# Refining an antibody against the exodeoxyribonuclease 7 small subunit

The target is the exodeoxyribonuclease 7 small subunit from Microbacteriaceae: MDTVAQTSAPDVADLSYEQARDELIGVVTELEQGASTLERSLALWERGEALAGRCEEWLLGAKERLEKARRGSEADA

The starting antibody Fv, with its heavy and light chains each numbered sequentially: VH: QVQLVQSGAEVKKPGASVKVSCKAFGYLFIIYGIHWVRQAPGQGLEWVGWISPILRETNYAQKFQGRVTMTRDTSISTAYMELSRLRSDDTAVYYCARYTVTRKYLDIWGQGTMVTVSS VL: DIQMTQSPSSVSASVGDRVTIACRASESIGNNLNWYQQRPGKAPQLLIYAASTLQSGVPSRFSGSGSGTDFTLTINSLQPEDFATYYCQQLDYFTATFGGGTKLEIK

The predicted pose of the binder on its target:
């Protein structure tokens, strides 16, 4: 997703790490400023947690790929 | 590493207050809620209350209303539970746990803080 | 408040047995029901959420079922490491309530 002006936000599962991180920063900023309604605050909370989870998924996947490469290198030695 | 680390054991007299800390590591603390659960020796788990990431909203079990205050300091990723007017039956291990709003569960638990109230 | 009633309060079983633990809510809670395992001297650990979904890393011998007011945790082939106390929990946006616990003793 390349824009923020959509009528609905893209599914978190489709976001790259950078997309999820950047949106998460925006969500946290708005929550810290005090979103205008309870409904908005709850939506931001749920979205923000999903974005944080998406970032964690990317980081764990990257760590796993690095660990597999390390194990392969050690086995070759 | 995702974890919650709690402050050390406390021994208190009846009528005193105790403040237990719960420091988060390895995750974005500000976006998750924190629940507090206690367990008296040999007894089951008892929910004390929680603090949400939204405008510091809290909800406490009725049994603790007026005696418990839950706060957090996001700058140091730490939640606090303060229990006042302690009684001997407040003797328990106090746990903090991370609430995950999208799944509605408590997935990461602190190691527990023993609070002993004796005369 | 919603009351959560667990049964039995304790059970003694052998390795390899199938064990079933029940949890009843005083009013309908949909599928907002979690199960936790607590080993002696340790903090609880999440096993099952949304009544029937296994948490990552939980062995497949654990399963949960039910909705509304009646819920069941089942361990299909009991292992020595399953010696623990098990708690059900209702949890929503506002409150949480734990069952009384079921102590599982392995012969």
């Amino acid at each position: 997703m390349d824009t923020v002006a959509q009528t609905s936000a893209p599914d978190v599962a489709d976001l790259s790490y950078e997309q999820a991180r950047d949106e998460l920063i925006g969500v946290v900023t708005e929550l810290e400023q005090g979103a205008s309604t309870l409904e908005r605050s709850l939506a931001l909370w749920e979205r923000g947690e999903a974005l944080a989870g998406r970032c964690e998924e990317w980081l764990l996947g990257a760590k796993e790929r690095l660990e597999k490469a390390r194990r392969g290198s050690e086995a070759d030695a | 590493q995702v974890q919650l680390v709690q402050s050390g054991a406390e021994v208190k007299k009846p009528g005193a207050s105790v403040k237990v800390s719960c420091k988060a590591f390895g995750y974005l603390f500000i976006i998750y809620g924190i629940h507090w659960v206690r367990q008296a020796p040999g007894q089951g788990l008892e929910w004390v209350g929680w603090i949400s990431p939204i405008l510091r909203e809290t909800n406490y079990a009725q049994k603790f209303q007026g005696r418990v205050t839950m706060t957090r300091d996001t700058s140091i990723s730490t939640a606090y539970m303060e229990l006042s007017r302690l009684r001997s039956d407040d003797t328990a291990v106090y746990y903090c746990a991370r609430y995950t709003v999208t799944r509605k569960y408590l997935d990461i638990w602190g190691q527990g803080t023993m609070v002993t109230v004796s005369s | 408040d919603i009351q959560m009633t667990q049964s039995p309060s304790s059970v003694s079983a052998s390795v390899g047995d199938r064990v079933t633990i029940a949890c009843r809510a005083s009013e309908s809670i949909g599928n907002n029901l979690n199960w936790y395992q607590q080993r002696p001297g340790k903090a609880p650990q999440l096993l099952i959420y949304a009544a029937s979904t296994l948490q990552s890393g939980v062995p497949s011998r654990f399963s949960g079922s039910g909705s509304g007011t009646d819920f069941t945790l089942t361990i299909n082939s009991l292992q020595p490491e399953d010696f623990a106390t098990y708690y059900c929990q209702q949890l929503d946006y506002f409150t949480a309530t734990f069952g009384g616990g079921t102590k599982l003793e392995i012969k």

All structures and outcomes here are computed rather than measured, with each effect judged by comparing predicted interfaces.

## The heavy loops around target Trp45 and Glu49

Trial 1 makes heavy Y32I and R103S. Heavy Tyr32 rests against target Glu49, which heavy Arg103 only grazes. The variant scores below the starting antibody, which remains the working design. It cannot be placed reliably on the target, so contacts do not explain the loss.

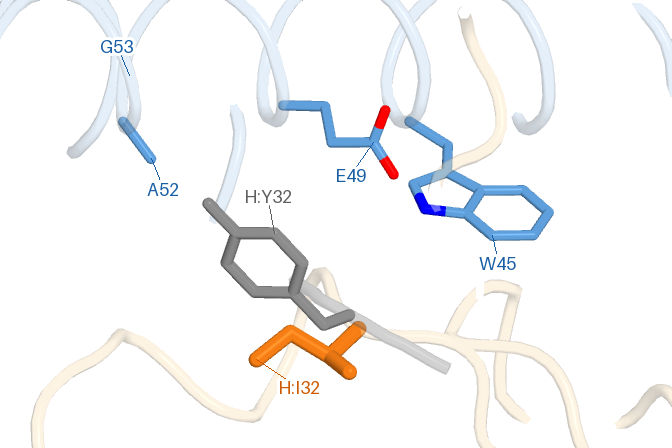
Heavy Y32I near target Trp45 and Glu49, with the old side chain gray, the new one orange and target residues blue. Throughout, dashed lines are the polar contacts of just the one model drawn; a bond that most other predictions lack is treated as absent in the text.

Trial 2 pairs heavy P53L with L55N. Heavy Pro53 lies against target Trp45, while heavy Leu55 brushes target Gly34. The modelled interface deteriorates, and the binding geometry becomes uncertain. Proline's rigidity may help shape CDR-H2 around the tryptophan.

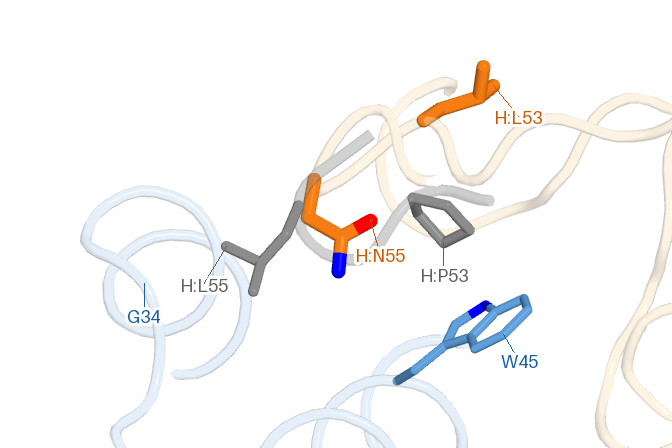
Heavy P53L and L55N, overlaid on the earlier pose, with target Gly34 and Trp45.

Trial 3 introduces heavy E57K and T102H. Heavy Glu57 has no steady partner, whereas heavy Thr102 touches target Glu46 and hydrogen-bonds to target Glu49. Predicted binding is weaker. The new contacts are unclear, but a histidine ring may fit poorly beside these glutamates.

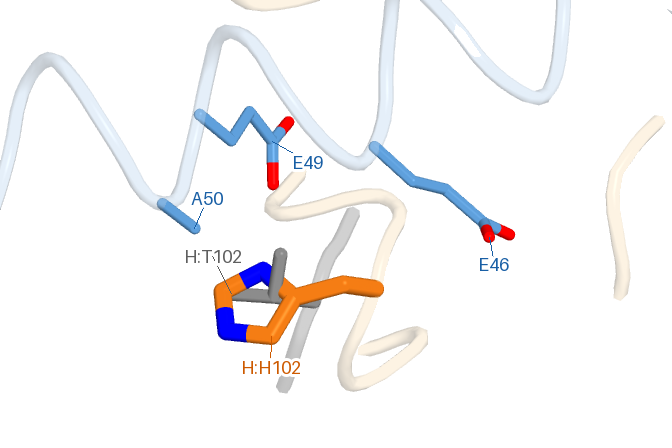
Heavy T102H beside target Glu46, Glu49 and Ala50.

Trial 4 combines heavy I54N and E57D. Of the original pair, only heavy Ile54 engages the target, at Ser41, Leu42 and Trp45. This variant scores below the working design and has no dependable placement. Polar asparagine is probably a poor match for that largely hydrophobic patch.

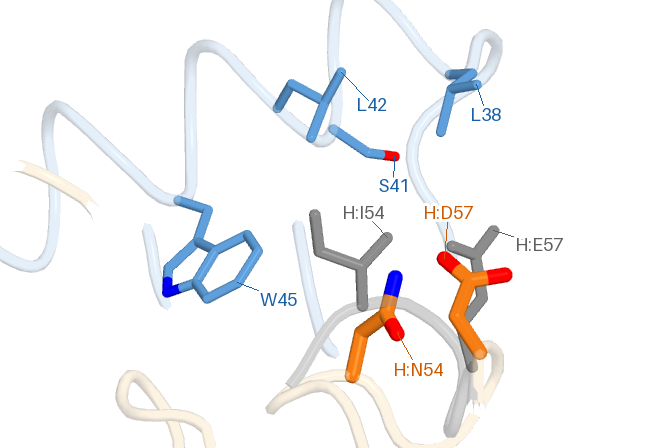
Heavy I54N and E57D, overlaid on the earlier pose, with target Ser41, Leu42 and Trp45.

In trial 5, heavy I30H replaces an isoleucine lying against target Val28 and Glu32, and heavy T102R replaces the threonine bonded to target Glu49. The modelled interface deteriorates sharply, leaving no trustworthy contacts. Both positions may prefer compact, branched side chains to larger polar ones.

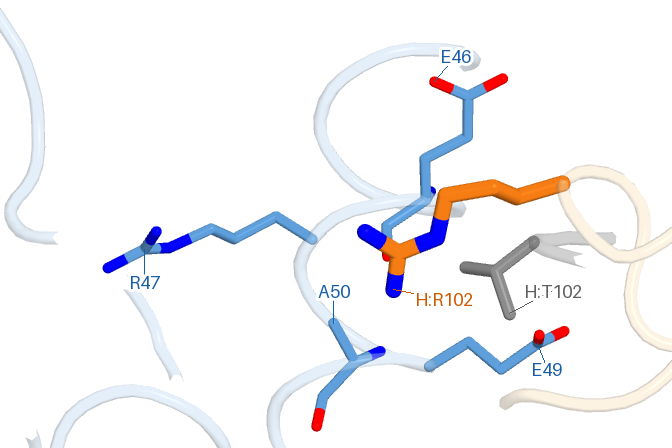
Heavy T102R, overlaid on the earlier pose, with target Glu46, Arg47 and Glu49.

Trial 6 makes heavy I31R and, at the position without a partner, E57T. Heavy Ile31 packs against target Gly48 and Glu49 and has a backbone hydrogen bond with target Trp45. The variant is predicted to bind far more weakly. Its pose is uncertain, but burying a charge against the helix could be costly.

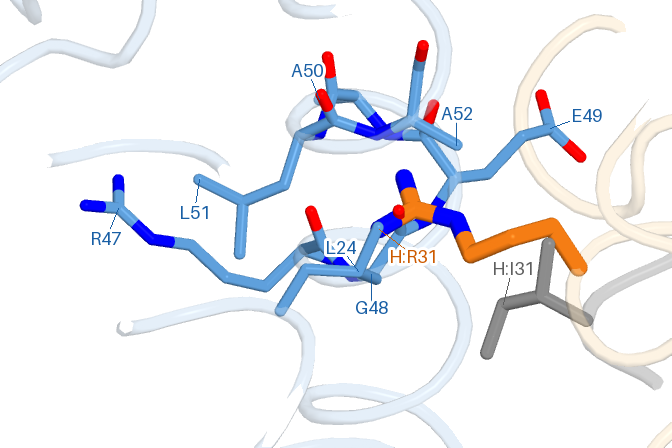
Heavy I31R, overlaid on the earlier pose, with target Leu24, Gly48 and Glu49.

Trial 7 joins heavy Y99I to T102H, replacing a tyrosine that contacts target Trp45 and the threonine beside target Glu49. It scores far below the working design, with no reliable geometry. The drop exceeds that of trial 3, which shares T102H, hinting that the aromatic ring at heavy position 99 matters.

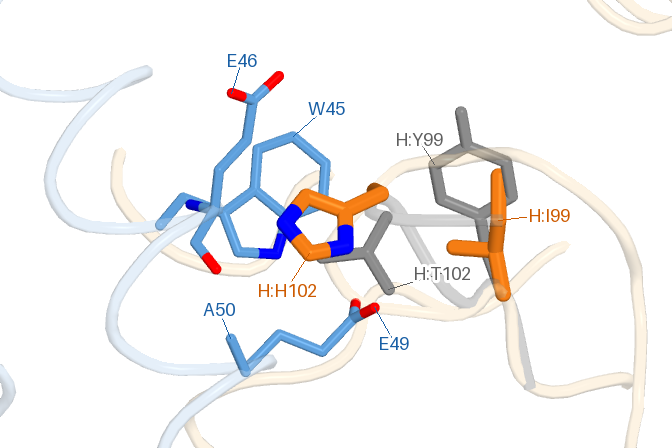
Heavy Y99I and T102H, overlaid on the earlier pose, with target Trp45, Glu46 and Glu49.

Trial 8 tries heavy I54L and V101L. Both original residues touch target Trp45, and heavy Val101 also meets target Glu46 and forms a backbone hydrogen bond with target Glu49. The modelled interface deteriorates. Although the new contacts are unresolved, both substitutions stay hydrophobic, suggesting that shape matters too.

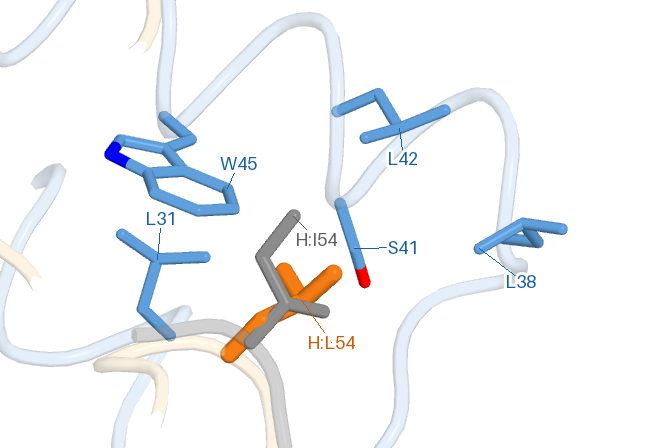
Heavy I54L among target Leu31, Leu42 and Trp45.

Trial 9 brings in heavy G33D and T100Y, where the old residues only skim target Trp45 and Glu49, respectively. Predicted binding is much weaker, and no clear pose emerges. These lightly touching positions may have little room for larger side chains.

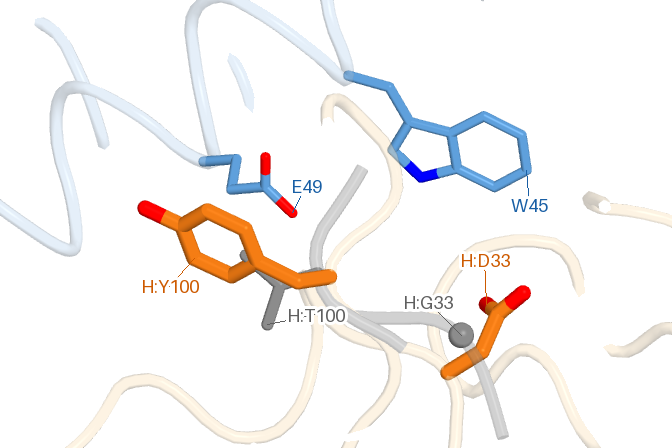
Heavy G33D and T100Y near target Trp45 and Glu49.

## CDR-H1 and CDR-H3 along the target helices

Trial 10 makes heavy I31L and T100K, changing the isoleucine over target Gly48 and the threonine at the edge of target Glu49. The pair scores far below the working design, still the starting antibody. Without a settled pose, neither leucine's different branching nor lysine's length can be singled out.

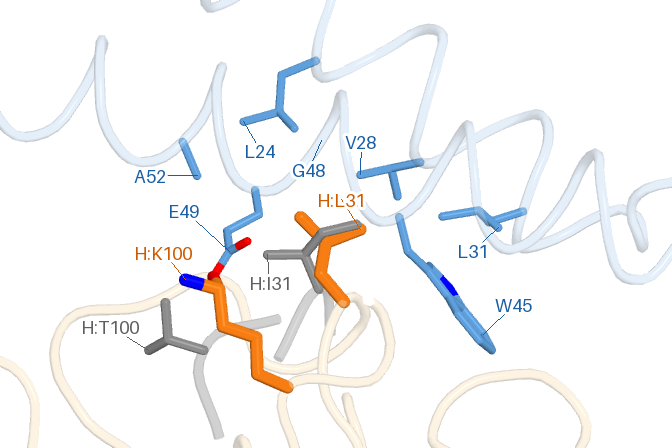
Heavy I31L and T100K with target Trp45, Gly48 and Glu49.

Trial 11 tests heavy L28F and Y99F. Heavy Leu28 touches target Leu24, and heavy Tyr99 sits against target Trp45. The modelled interface improves, and both substitutions enter the working design.

Heavy Phe28 keeps target Leu24 and also reaches Ala52 and Cys55. Heavy Phe99 retains the tryptophan contact without a hydroxyl, while heavy Ile30 loses target Glu32. Broader hydrophobic packing by heavy Phe28 is a plausible explanation, though neither substitution is tested alone.

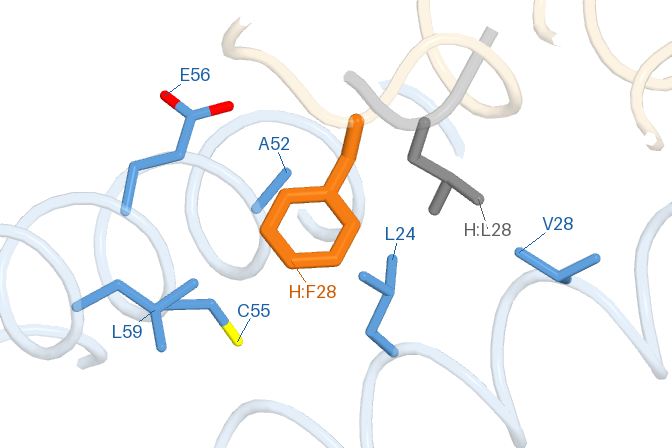
Heavy L28F among target Leu24, Ala52, Cys55 and Leu59.

Trial 12 makes heavy I31M and T102I. Heavy Ile31 now contacts target Leu24, Trp45, Gly48 and Glu49, while heavy Thr102 touches target Glu46 and hydrogen-bonds to Glu49. The variant is predicted to bind more tightly and becomes the working design.

Heavy Met31 trades target Glu49 for Ala52. Heavy Ile102 lies against target Glu49 and Ala50, with a backbone hydrogen bond to the glutamate, which also gains a hydrogen bond from heavy Thr100. Flexible methionine may follow the helix better, and isoleucine may add nonpolar packing, but their contributions cannot be separated.

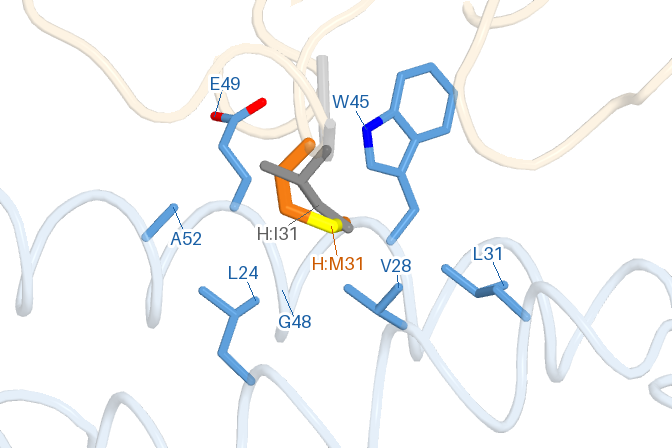
Heavy I31M among target Leu24, Trp45, Gly48 and Ala52.

## Heavy positions 31 and 32 beside target Gly48 and Glu49

Trial 13 pairs heavy Y32D with I54W. Heavy Tyr32 contacts target Glu49, and heavy Ile54 now meets target Leu31 and Trp45. The modelled interface deteriorates greatly.

Heavy Trp54 keeps the same partners, but heavy Asp32 puts a negative charge near target Glu49. Heavy Thr100 loses its hydrogen bond to that glutamate, and heavy Phe28 loses a contact with target Leu59. Charge repulsion is a likely contributor, though tryptophan's bulk may also matter.

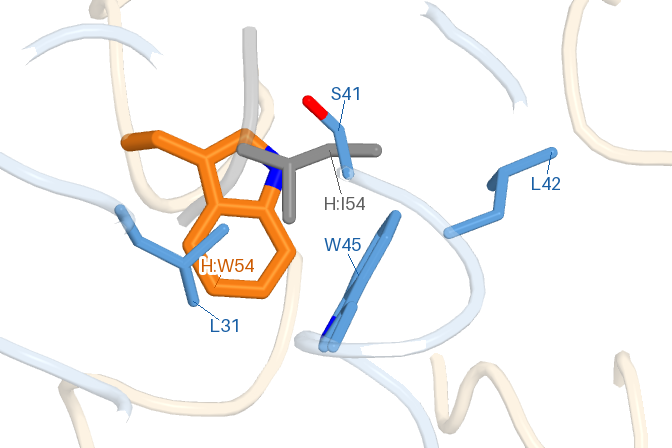
Heavy I54W beside target Leu31 and Trp45.

Trial 14 combines the heavy reversion M31I with Y32N, replacing the methionine that reaches target Ala52 and the tyrosine on target Glu49. It scores far below the working design. Its placement is doubtful, but the shorter side chains may cover less of the helix.

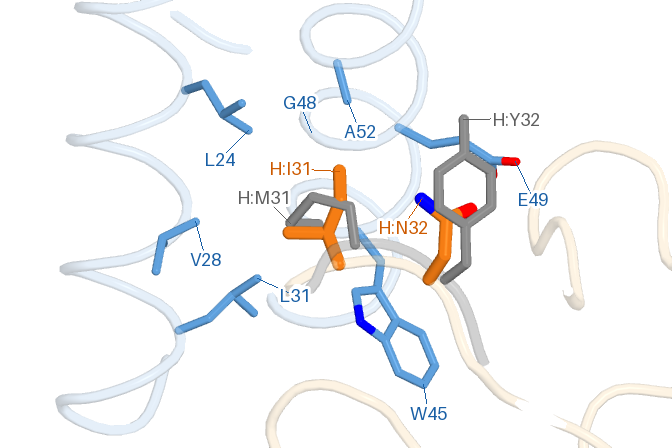
Heavy M31I and Y32N with target Gly48, Glu49 and Ala52.

Trial 15 introduces heavy M31E and I102V. Heavy Met31 spans target Leu24, Trp45, Gly48 and Ala52, and heavy Ile102 covers target Glu49 and Ala50. Binding is predicted to be far weaker, with no convincing pose. Glutamate probably suits neither methionine's nonpolar surroundings nor the acidic residues nearby.

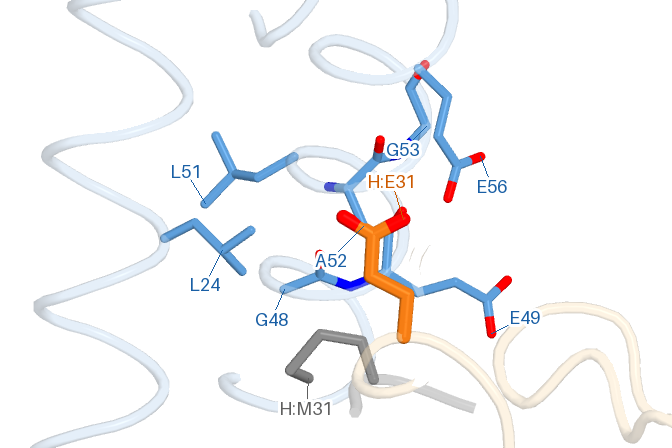
Heavy M31E, overlaid on the earlier pose, with target Leu24, Glu49 and Ala52.

Trial 16 alters the same contacts with heavy M31L and I102V. The modelled interface deteriorates severely, and the geometry is again uncertain. No charge is added here, so leucine's branching, valine's shorter reach or both may be responsible.

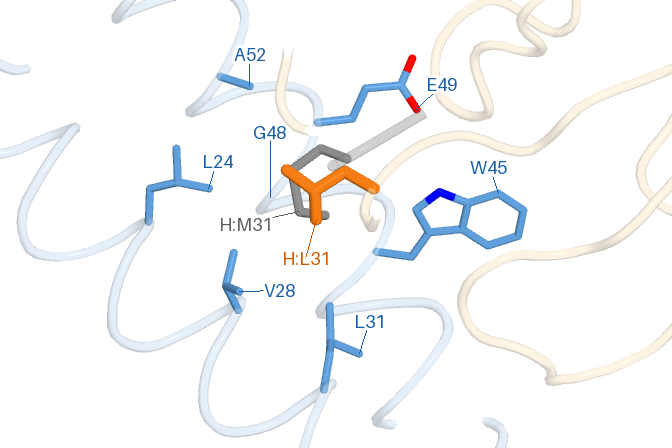
Heavy M31L among target Leu24, Trp45, Gly48 and Ala52.

Trial 17 makes heavy Y32R and T100S. Both old residues engage target Glu49, the tyrosine by packing and the threonine by a hydrogen bond. The variant scores above the working design, and both substitutions are kept.

Heavy Arg32 preserves the packing and adds a salt bridge to target Glu49. Heavy Ser100 maintains the hydrogen bond, although heavy Ile102 loses its backbone bond to that glutamate. Charge pairing is the likely benefit, consistent with trial 13, but serine may contribute too.

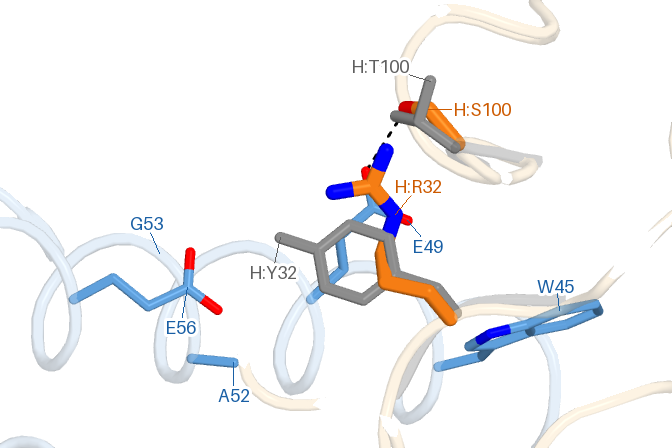
Heavy Y32R and T100S near target Trp45, Glu49 and Glu56.

## The whole interface

The best design comes from trial 17 and carries heavy L28F, I31M, Y32R, Y99F, T100S and T102I. Its interface is modelled with confidence, and it is predicted to bind far more tightly than the starting antibody.

Its sequence is: VH: QVQLVQSGAEVKKPGASVKVSCKAFGYFFIMRGIHWVRQAPGQGLEWVGWISPILRETNYAQKFQGRVTMTRDTSISTAYMELSRLRSDDTAVYYCARFSVIRKYLDIWGQGTMVTVSS VL: DIQMTQSPSSVSASVGDRVTIACRASESIGNNLNWYQQRPGKAPQLLIYAASTLQSGVPSRFSGSGSGTDFTLTINSLQPEDFATYYCQQLDYFTATFGGGTKLEIK

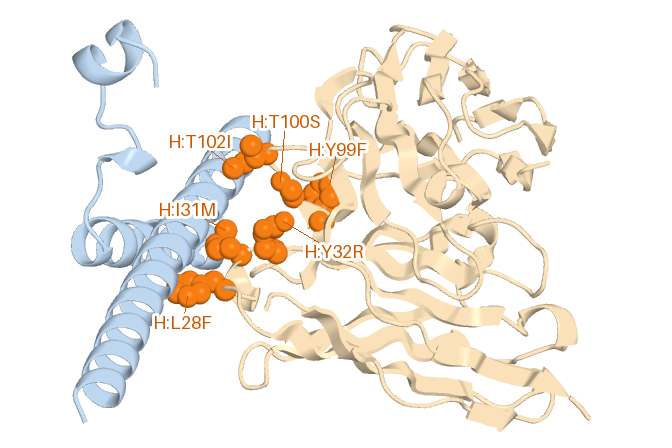
The final complex, with the target pale blue, the antibody pale orange and substituted side chains as orange spheres.

The predictions favor hydrophobic cover across the target's helices. Target Trp45 is surrounded by heavy Met31, Trp50, Pro53, Phe99 and Val101, while heavy Ile30 and Ile54 meet target Val28. The favored heavy chain has aromatic rings at 28 and 99, flexible methionine at 31 and isoleucine at 54 and 102, with Phe28 bridging target Leu24, Ala52, Cys55, Glu56 and Leu59.

They also favor polar partners for the target's glutamates: a positive side chain at heavy 32 and a small hydroxyl-bearing one at heavy 100 for Glu49, with the unchanged light Tyr93 hydrogen-bonding to Glu46.

Because substitutions come in pairs, the warnings are inferences. On the heavy chain, the predictions argue against charge or leucine at 31, an acid at 32, bulk at 33 or 100, histidine or arginine at 102, and assuming that similar hydrophobic residues are interchangeable.